The target is a short chain dehydrogenase from Hyphomicrobiales, and the sequence used here may be just one domain of it.

Target sequence: MNRSKPDVALVTGASFGIGLATAKALLNAGYRVFGTNRRANFQNLEGITMLPCDVTDEASVTRLVETVLTEAGSIDLLVNNAARNFAPRSQRS

Starting design, a 65-residue minibinder: PPPPPKKSDEEVEKEIKKIKKEFVENGEISKDAKLQIVFFSPGGARVSSPEDFSRIGQLILKKLQ

Predicted starting complex, target first:
């Protein structure tokens, strides 16, 4: 196994609460960690690289994945904290 | 000298579930809140959360192929 770079984790909704706590635990476990929220602007938050993502927008999610793969070369672990995707999000019209 | 080993997938998964349990016990999130954990490998994905596989996870899996 090539060990020249850390495994890569992506944590959605990582700017506060359980998402942030999870992301920090993954940093302590040796992961390179990318986090998301809607308004992130590629800032470093306590060691987490924060990327913008609207999880309801397929183009946004696609861009997020491409960005992480470009920056880190892999995604080894996903923690999806923004799991409201299971509710009928589009049914109001 | 070799770099320190990362924690195993199982150890990481337990740590994340512990964090969720603590947040539920403290009243910071609902016990019904969804927190999906997916490990990716050359052979595919291993999902350790409820049956729902998120769209983000599906897109990642497709891109890794």
């Amino acid at each position: 196994m090539n060990r020249s770079k850390p495994d890569v984790a992506l944590v959605t909704g990582a700017s506060f609460g359980i998402g942030l706590a999870t992301a920090k635990a993954l940093l302590n476990a040796g992961y390179r960690v990318f986090g998301t929220n809607r308004r992130a602007n590629f800032q470093n938050l306590e060691g987490i690289t924060m990327l913008p993502c609207d999880v309801t927008d397929e183009a946004s999610v696609t861009r997020l994945v491409e960005t992480v793969l470009t920056e880190a070369g892999s995604i080894d672990l996903l923690v999806n904290n923004a799991a409201r995707n299971f509710a009928p999000r589009s049914q109001r019209s | 000298p070799p770099p320190p080993p990362k924690k195993s997938d199982e150890e990481v998964e337990k740590e994340i579930k512990k964090i969720k349990k603590e947040f539920v016990e403290n009243g910071e999130i609902s016990k019904d809140a969804k927190l999906q954990i997916v490990f990716f490998s050359p052979g595919g994905a291993r999902v350790s959360s409820p049956e729902d596989f998120s769209r983000i996870g599906q897109l990642i899996l497709k891109k890794l192929q």

The site on the target spans a strand (Leu77 to Asn80), the loops around it, and two helical faces, one bearing Ile18, Ala21 and Thr22, the other Glu58, Val61, Val65 and Glu66. The binder pairs its own strand with the target's and lays a helix against each face. Every structure and effect on binding described here comes from computation, not experiment.

Substitutions always refer to the binder. Each trial modifies the current lead, initially the starting design, and is compared with it.

## Trial 1

Would Asp52Pro/Arg55Leu help or hurt the predicted interaction?

Result: Neither, really. In the binder's second helix, Leu55 gives up arginine's salt bridge to target Glu58 but packs against that residue and Val61, which may compensate. Pro52, in a loop, only grazes target Phe86.

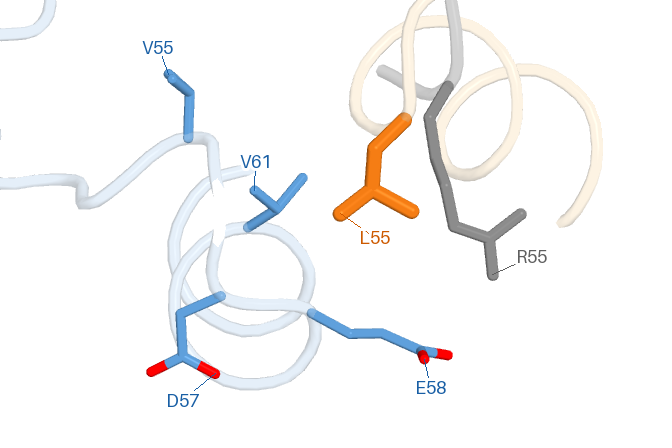
Arg55Leu near target Glu58 and Val61, with the old side chain gray, the new one orange and target residues blue. The close-ups each come from a single predicted structure, whose polar contacts are dashed; the discussion ignores those that don't recur across predictions.

## Trial 2

After Gln36Trp/Lys63Glu, how well does the binder bind?

Result: Probably less well than before. Trp36, on the binder's strand, keeps the backbone hydrogen bond to target Asn80 and adds packing there. In the second helix, Glu63 replaces a salt bridge to target Glu66 with a meeting of negative charges. Repulsion is a plausible cause, though neither change is tested alone.

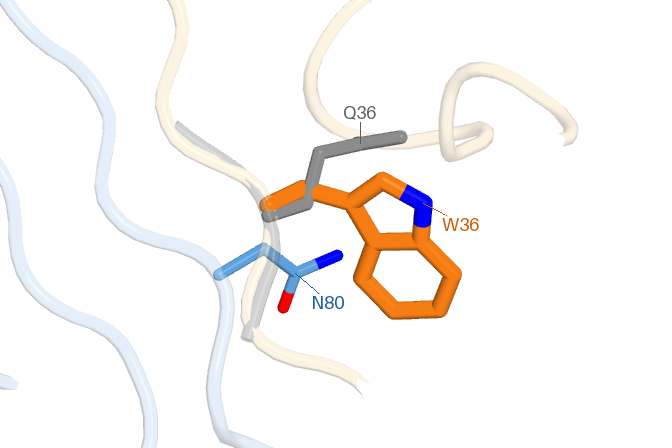
Gln36Trp beside target Asn80.

## Trial 3

Should the Phe39His/Arg55Glu/Lys63Leu variant bind worse than the current lead?

Result: No, it should bind about the same. His39 rests on target Leu77 as phenylalanine did. Glu55 leaves target Glu58 and hydrogen-bonds to the backbone of Phe86, while Leu63 packs against target Thr62 and Val65. The bridge to Glu66 is gone here too, suggesting that a neutral residue at 63 is easier to accept than an acidic one.

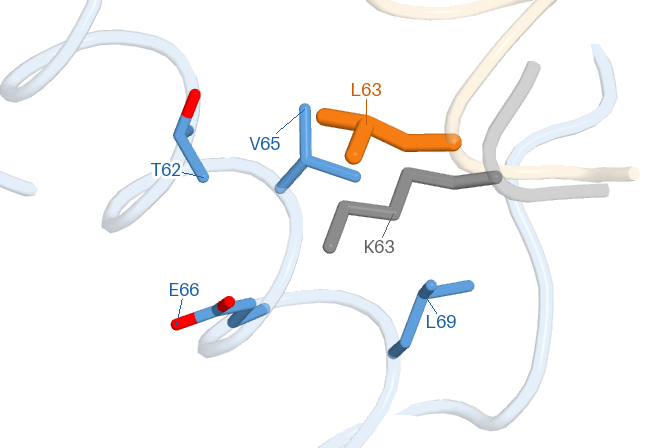
Lys63Leu among target Thr62, Val65, Glu66 and Leu69.

## Trial 4

Is Lys6Leu/Arg55Ile predicted to improve on the current lead?

Result: No, they are roughly equal. Leu6, in the binder's opening loop, loses the salt bridge to target Asp7, and Ile55 trades target Glu58 for Pro88. Neither charge pair looks essential, perhaps because water competes for such partners.

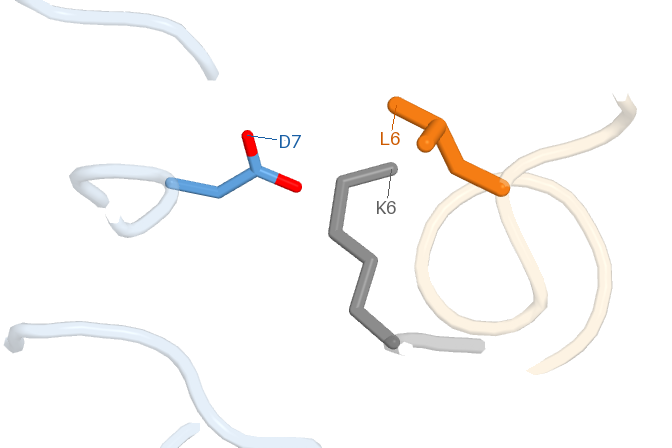
Lys6Leu near target Asp7, with the old binder laid onto the new pose.

## Trial 5

Would Phe23Tyr/Asp52Pro/Ile60Val help or hurt in the model?

Result: Neither. Tyr23, in the binder's first helix, covers target Gly17, Ile18 and Ala21 just as phenylalanine did. The smaller Val60, in the second helix, no longer reaches target Leu78 but keeps nonpolar contact with Val65 and Ile75. Pro52 makes no lasting contact.

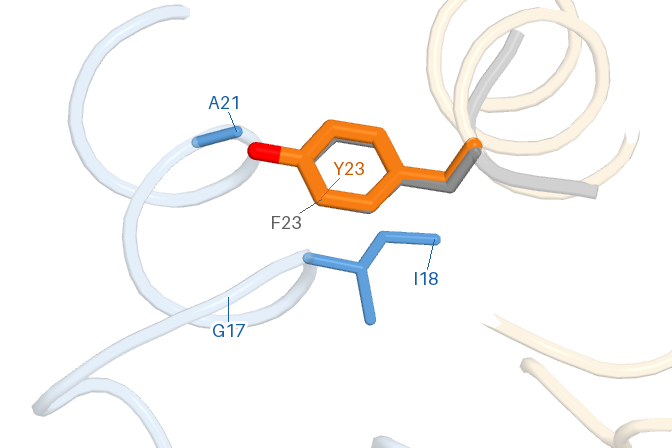
Phe23Tyr against target Gly17, Ile18 and Ala21.

## Trial 6

How well does the binder bind after Phe23Asn/Asp52Glu/Arg55Lys?

Result: Probably about as well as before. The small, polar Asn23 retains only target Ile18, Lys55 moves to target Phe86, and Glu52 stays clear. New contacts elsewhere, including a backbone hydrogen bond from binder Lys7 to target Ala29, may offset the missing ring.

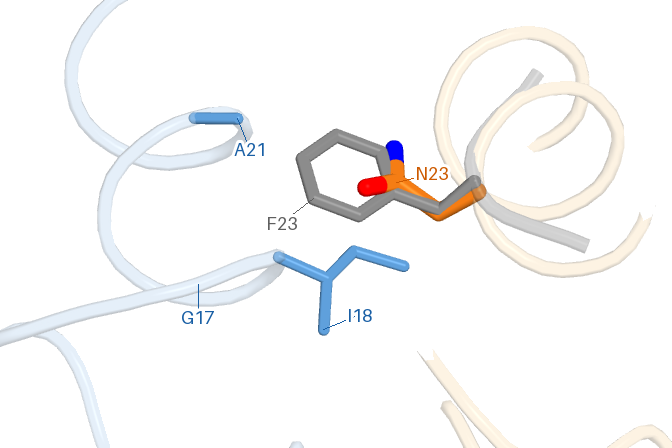
Phe23Asn near target Gly17, Ile18 and Ala21.

## Trial 7

Should we expect weaker binding from Pro5Lys/Leu35Ile/Ile56Leu?

Result: No, about the same. Lys5 merely brushes target Ala29, and Ile35, just before the binder's strand, shifts from target Val79 and Asn81 to Ile18. Leu56, in the second helix, exchanges target Val55 for Leu10 while holding Val61 and Leu78. Swapping leucine and isoleucine seems to rearrange the nonpolar packing with little net effect.

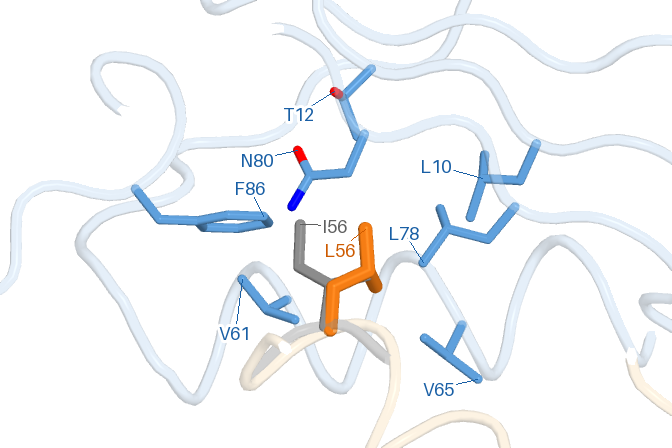
Ile56Leu among target Leu10, Val61 and Leu78.

## Trial 8

Is the Lys7Gln/Val12Ile/Ile60Gln variant a predicted improvement?

Result: No, a step backward. Gln7 still skims target Ala29, and Ile12 still packs on target Tyr31. Gln60, however, loses isoleucine's packing against target Val65, Ile75 and Leu78. The binder shifts, and its Ile56 parts from target Val55 and Val61. A polar amide probably suits this greasy patch poorly.

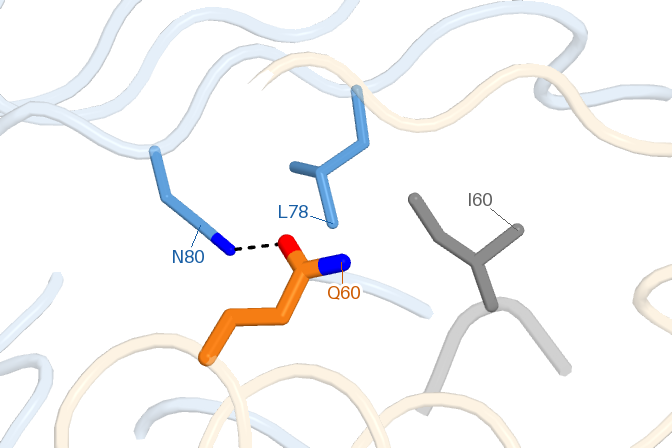
Ile60Gln near target Leu78 and Asn80, with the old binder laid onto the new pose.

## Trial 9

Would Asp52Pro/Ile56Leu help or hurt predicted binding?

Result: Neither, really. Pro52 again has no steady partner. Leu56 keeps target Val61 and Leu78 but lets go of Val55, while binder Leu59 picks up target Thr62 and Val65. The changes appear to balance.

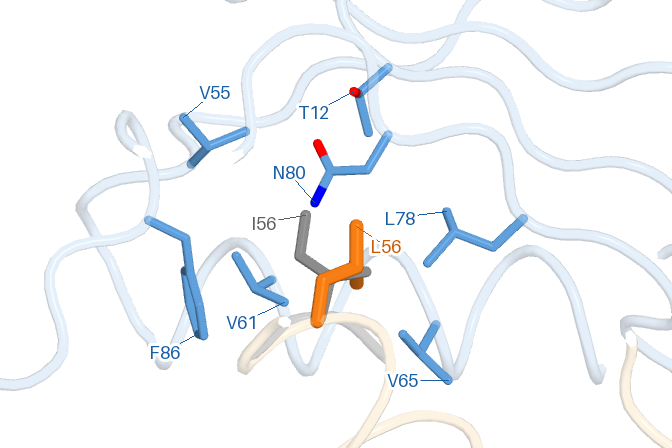
Ile56Leu near target Val55, Val61 and Leu78.

## Trial 10

After Pro5Gly/Gln36Glu/Ile60Val, how well does the binder bind?

Result: Probably better than before, and this variant becomes the current lead. Glu36 keeps its backbone pairing with target Asn80 and adds packing and a further hydrogen bond, a natural role for a carboxylate beside an amide. Gly5 hardly touches target Ala29, and Val60 holds target Val65 and Ile75 without Leu78, as in trial 5. Glu36 is a tempting explanation, but its effect is not isolated.

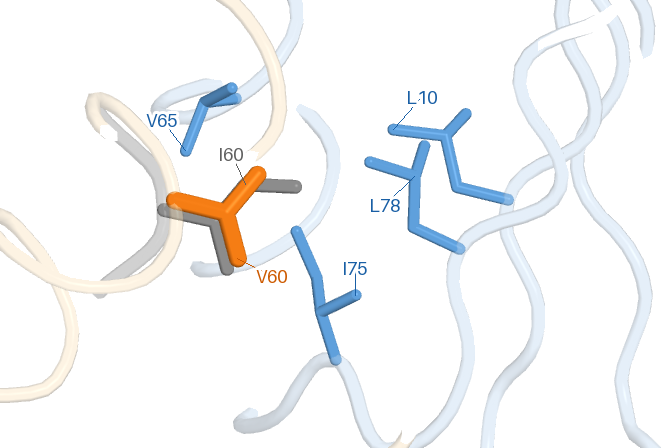
Ile60Val among target Val65, Ile75 and Leu78.

## Trial 11

Should Arg55Pro/Ile56Leu bind worse than the current lead?

Result: No, it should bind better, so both substitutions join the current lead. Arg55 had by now settled against target Phe86, and Pro55 keeps that contact. Leu56 exchanges target Val55 for Asn80 while retaining Val61 and Leu78. Proline's rigid ring suits the start of a helix and packs well on aromatics. Since Leu56 brought no evident gain in earlier variants, the benefit may come from proline or from the combination.

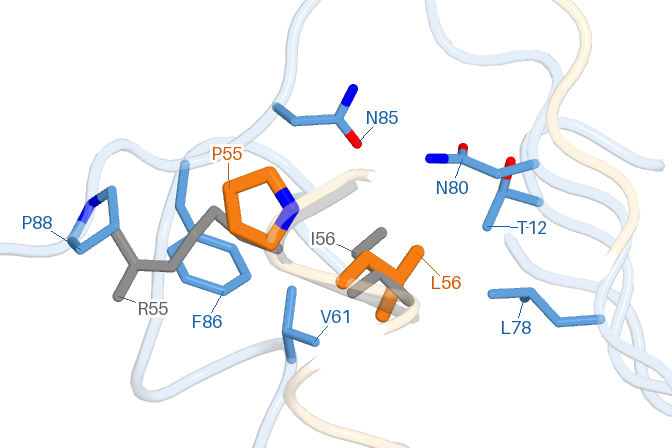
Arg55Pro and Ile56Leu near target Val61, Leu78, Asn80 and Phe86.

## Trial 12

Is Val12Thr/Phe23Tyr/Leu64Arg predicted to be an improvement?

Result: No, a step backward. Thr12 and Tyr23 preserve their predecessors' contacts. Arg64, near the binder's end, hydrogen-bonds to the backbone of target Ile75, but binder Leu59 loses target Phe86. Tyr23 was tolerated earlier, so suspicion falls on the added polarity at 12 or 64, though the contacts do not settle it.

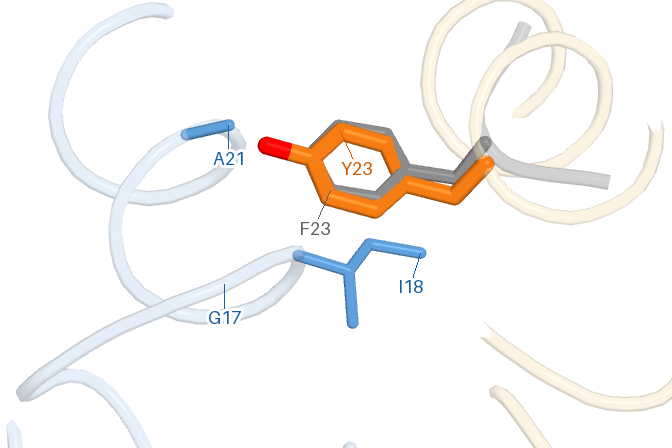
Phe23Tyr beside target Gly17, Ile18 and Ala21.

## Trial 13

Would Phe23Tyr/Lys34Pro help or hurt the modelled interaction?

Result: Neither. Tyr23 again covers the same patch, and Pro34, in a loop, gains target Ala83 as binder Leu35 loses target Asn81. This strengthens the inference that tyrosine was not the problem in trial 12.

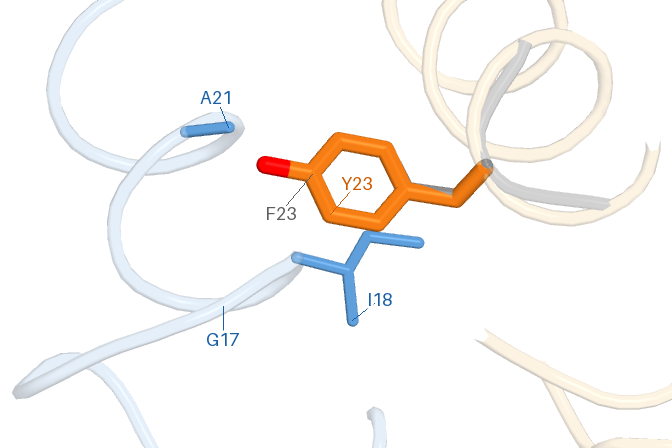
Phe23Tyr over target Gly17, Ile18 and Ala21.

## Trial 14

How well does the binder bind after Ile19Tyr/Phe39Ile?

Result: Probably less well than before. In the first helix, Tyr19 moves from target Ala21 to Ala25, perhaps because its ring is too bulky for the original spot. On the strand, Ile39 barely reaches target Leu77, which both phenylalanine and histidine packed against. Either change could be responsible.

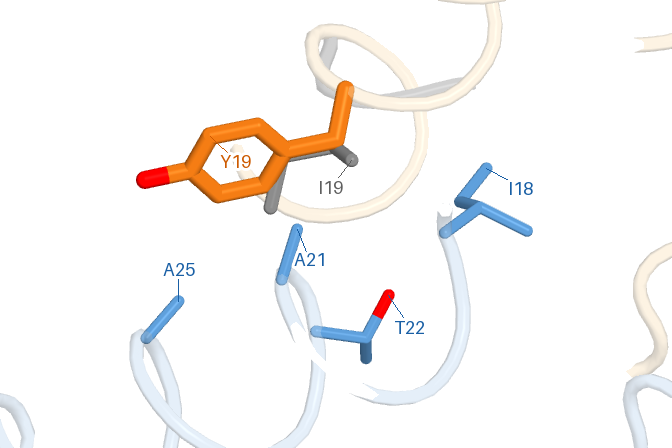
Ile19Tyr near target Ala21, Thr22 and Ala25.

## Trial 15

Should the Gly5Leu/Phe23Ile/Phe40Tyr variant bind worse than the current lead?

Result: Yes, it is predicted to be far worse. Leu5 finds no steady partner, Ile23 keeps only target Ile18, and binder Ile16 and Ile19 slip off target Thr22 and Ala21. Tyr40, on the strand, retains its contacts with target Ile75, Asp76 and Leu78, though its hydroxyl may be costly in largely nonpolar surroundings. Asn23 shed the same contacts as Ile23 without an overall penalty, so losing that ring is an incomplete explanation.

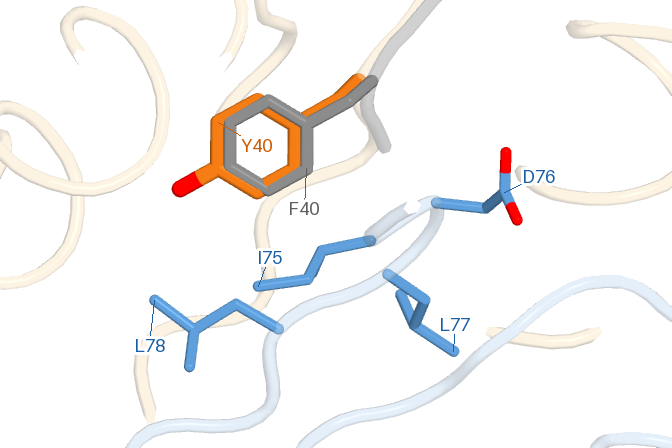
Phe40Tyr against target Ile75, Asp76, Leu77 and Leu78.

## Trial 16

Does Pro3Trp/Ile37Met improve on the current lead in the prediction?

Result: No, they are roughly equal. Trp3 loses a faint touch on target Ser4, and Met37, like isoleucine, only skims the target strand around Leu77 and Leu78. Both side chains seem peripheral to the interface.

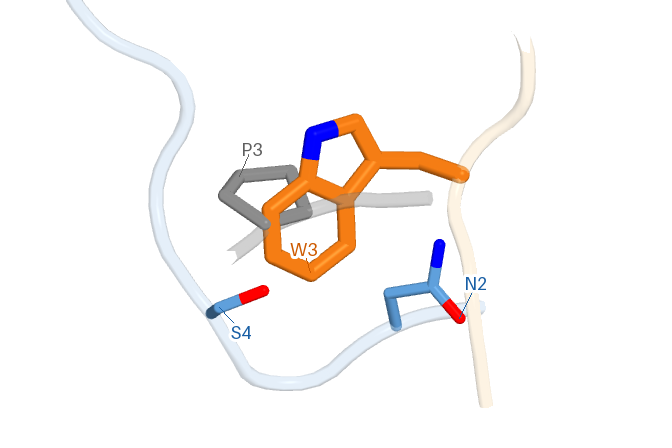
Pro3Trp near target Asn2 and Ser4, with the old binder laid onto the new pose.

## Trial 17

Would Ile19Thr/Pro55Leu/Lys63Glu help or hurt predicted binding?

Result: Hurt. Thr19 still meets target Ala21, but Leu55 loses target Phe86, and binder Leu59 comes away from target Thr62, Val65 and Phe86. Glu63 gains a hydrogen bond to target Thr62 yet again sits close to Glu66. Repulsion would fit trial 2, although looser packing along the helix could also contribute.

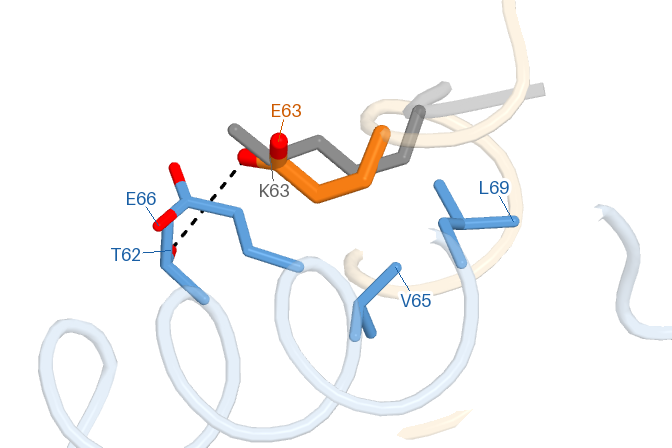
Lys63Glu among target Thr62, Val65 and Glu66.

## The final design

The best design is the one from trial 11, carrying Pro5Gly/Gln36Glu/Arg55Pro/Ile56Leu/Ile60Val. It is predicted to bind better than the start, and its interface is modelled with confidence.

Final sequence: PPPPGKKSDEEVEKEIKKIKKEFVENGEISKDAKLEIVFFSPGGARVSSPEDFSPLGQLVLKKLQ

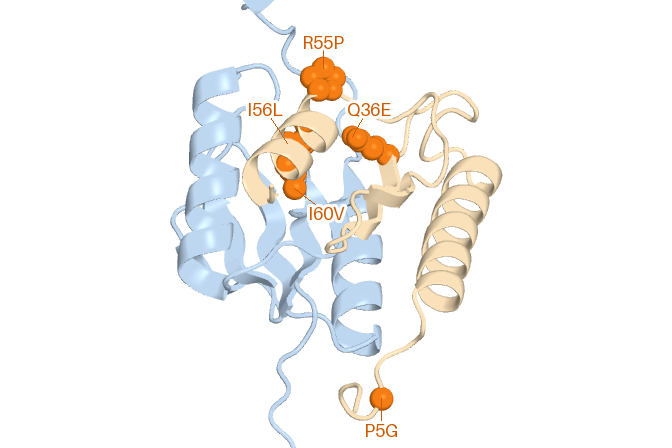
The final complex, with the target pale blue, the binder pale orange and side chains that differ from the start as orange spheres.

## What this target wants

The predictions favor a central binder strand whose residues 36, 38 and 40 form backbone hydrogen bonds with target Asn80, Leu78 and Asp76. The best design has glutamate at 36 for extra bonding to Asn80, a ring at 39 over Leu77, and phenylalanine at 40.

On the second helix, they favor proline at 55 against target Phe86 and aliphatic side chains at 56, 59 and 60 against target Val61, Val65, Ile75 and Leu78. Position 63, beside target Glu66, accepts lysine or leucine. On the first helix, nonpolar residues at 12, 16 and 19 meet target Tyr31, Thr22 and Ala21, and either phenylalanine or tyrosine at 23 covers the patch around Ile18. Binder positions 3, 37 and 52 appear permissive, and the starting salt bridges seem dispensable.

The clearest things to avoid are an acid at 63 and a polar residue at 60. Thr12, Tyr19, Thr19, Ile39, Arg64 and especially the Leu5/Ile23/Tyr40 combination also deserve caution in the binder. All were tried alongside other changes, so their individual costs remain uncertain.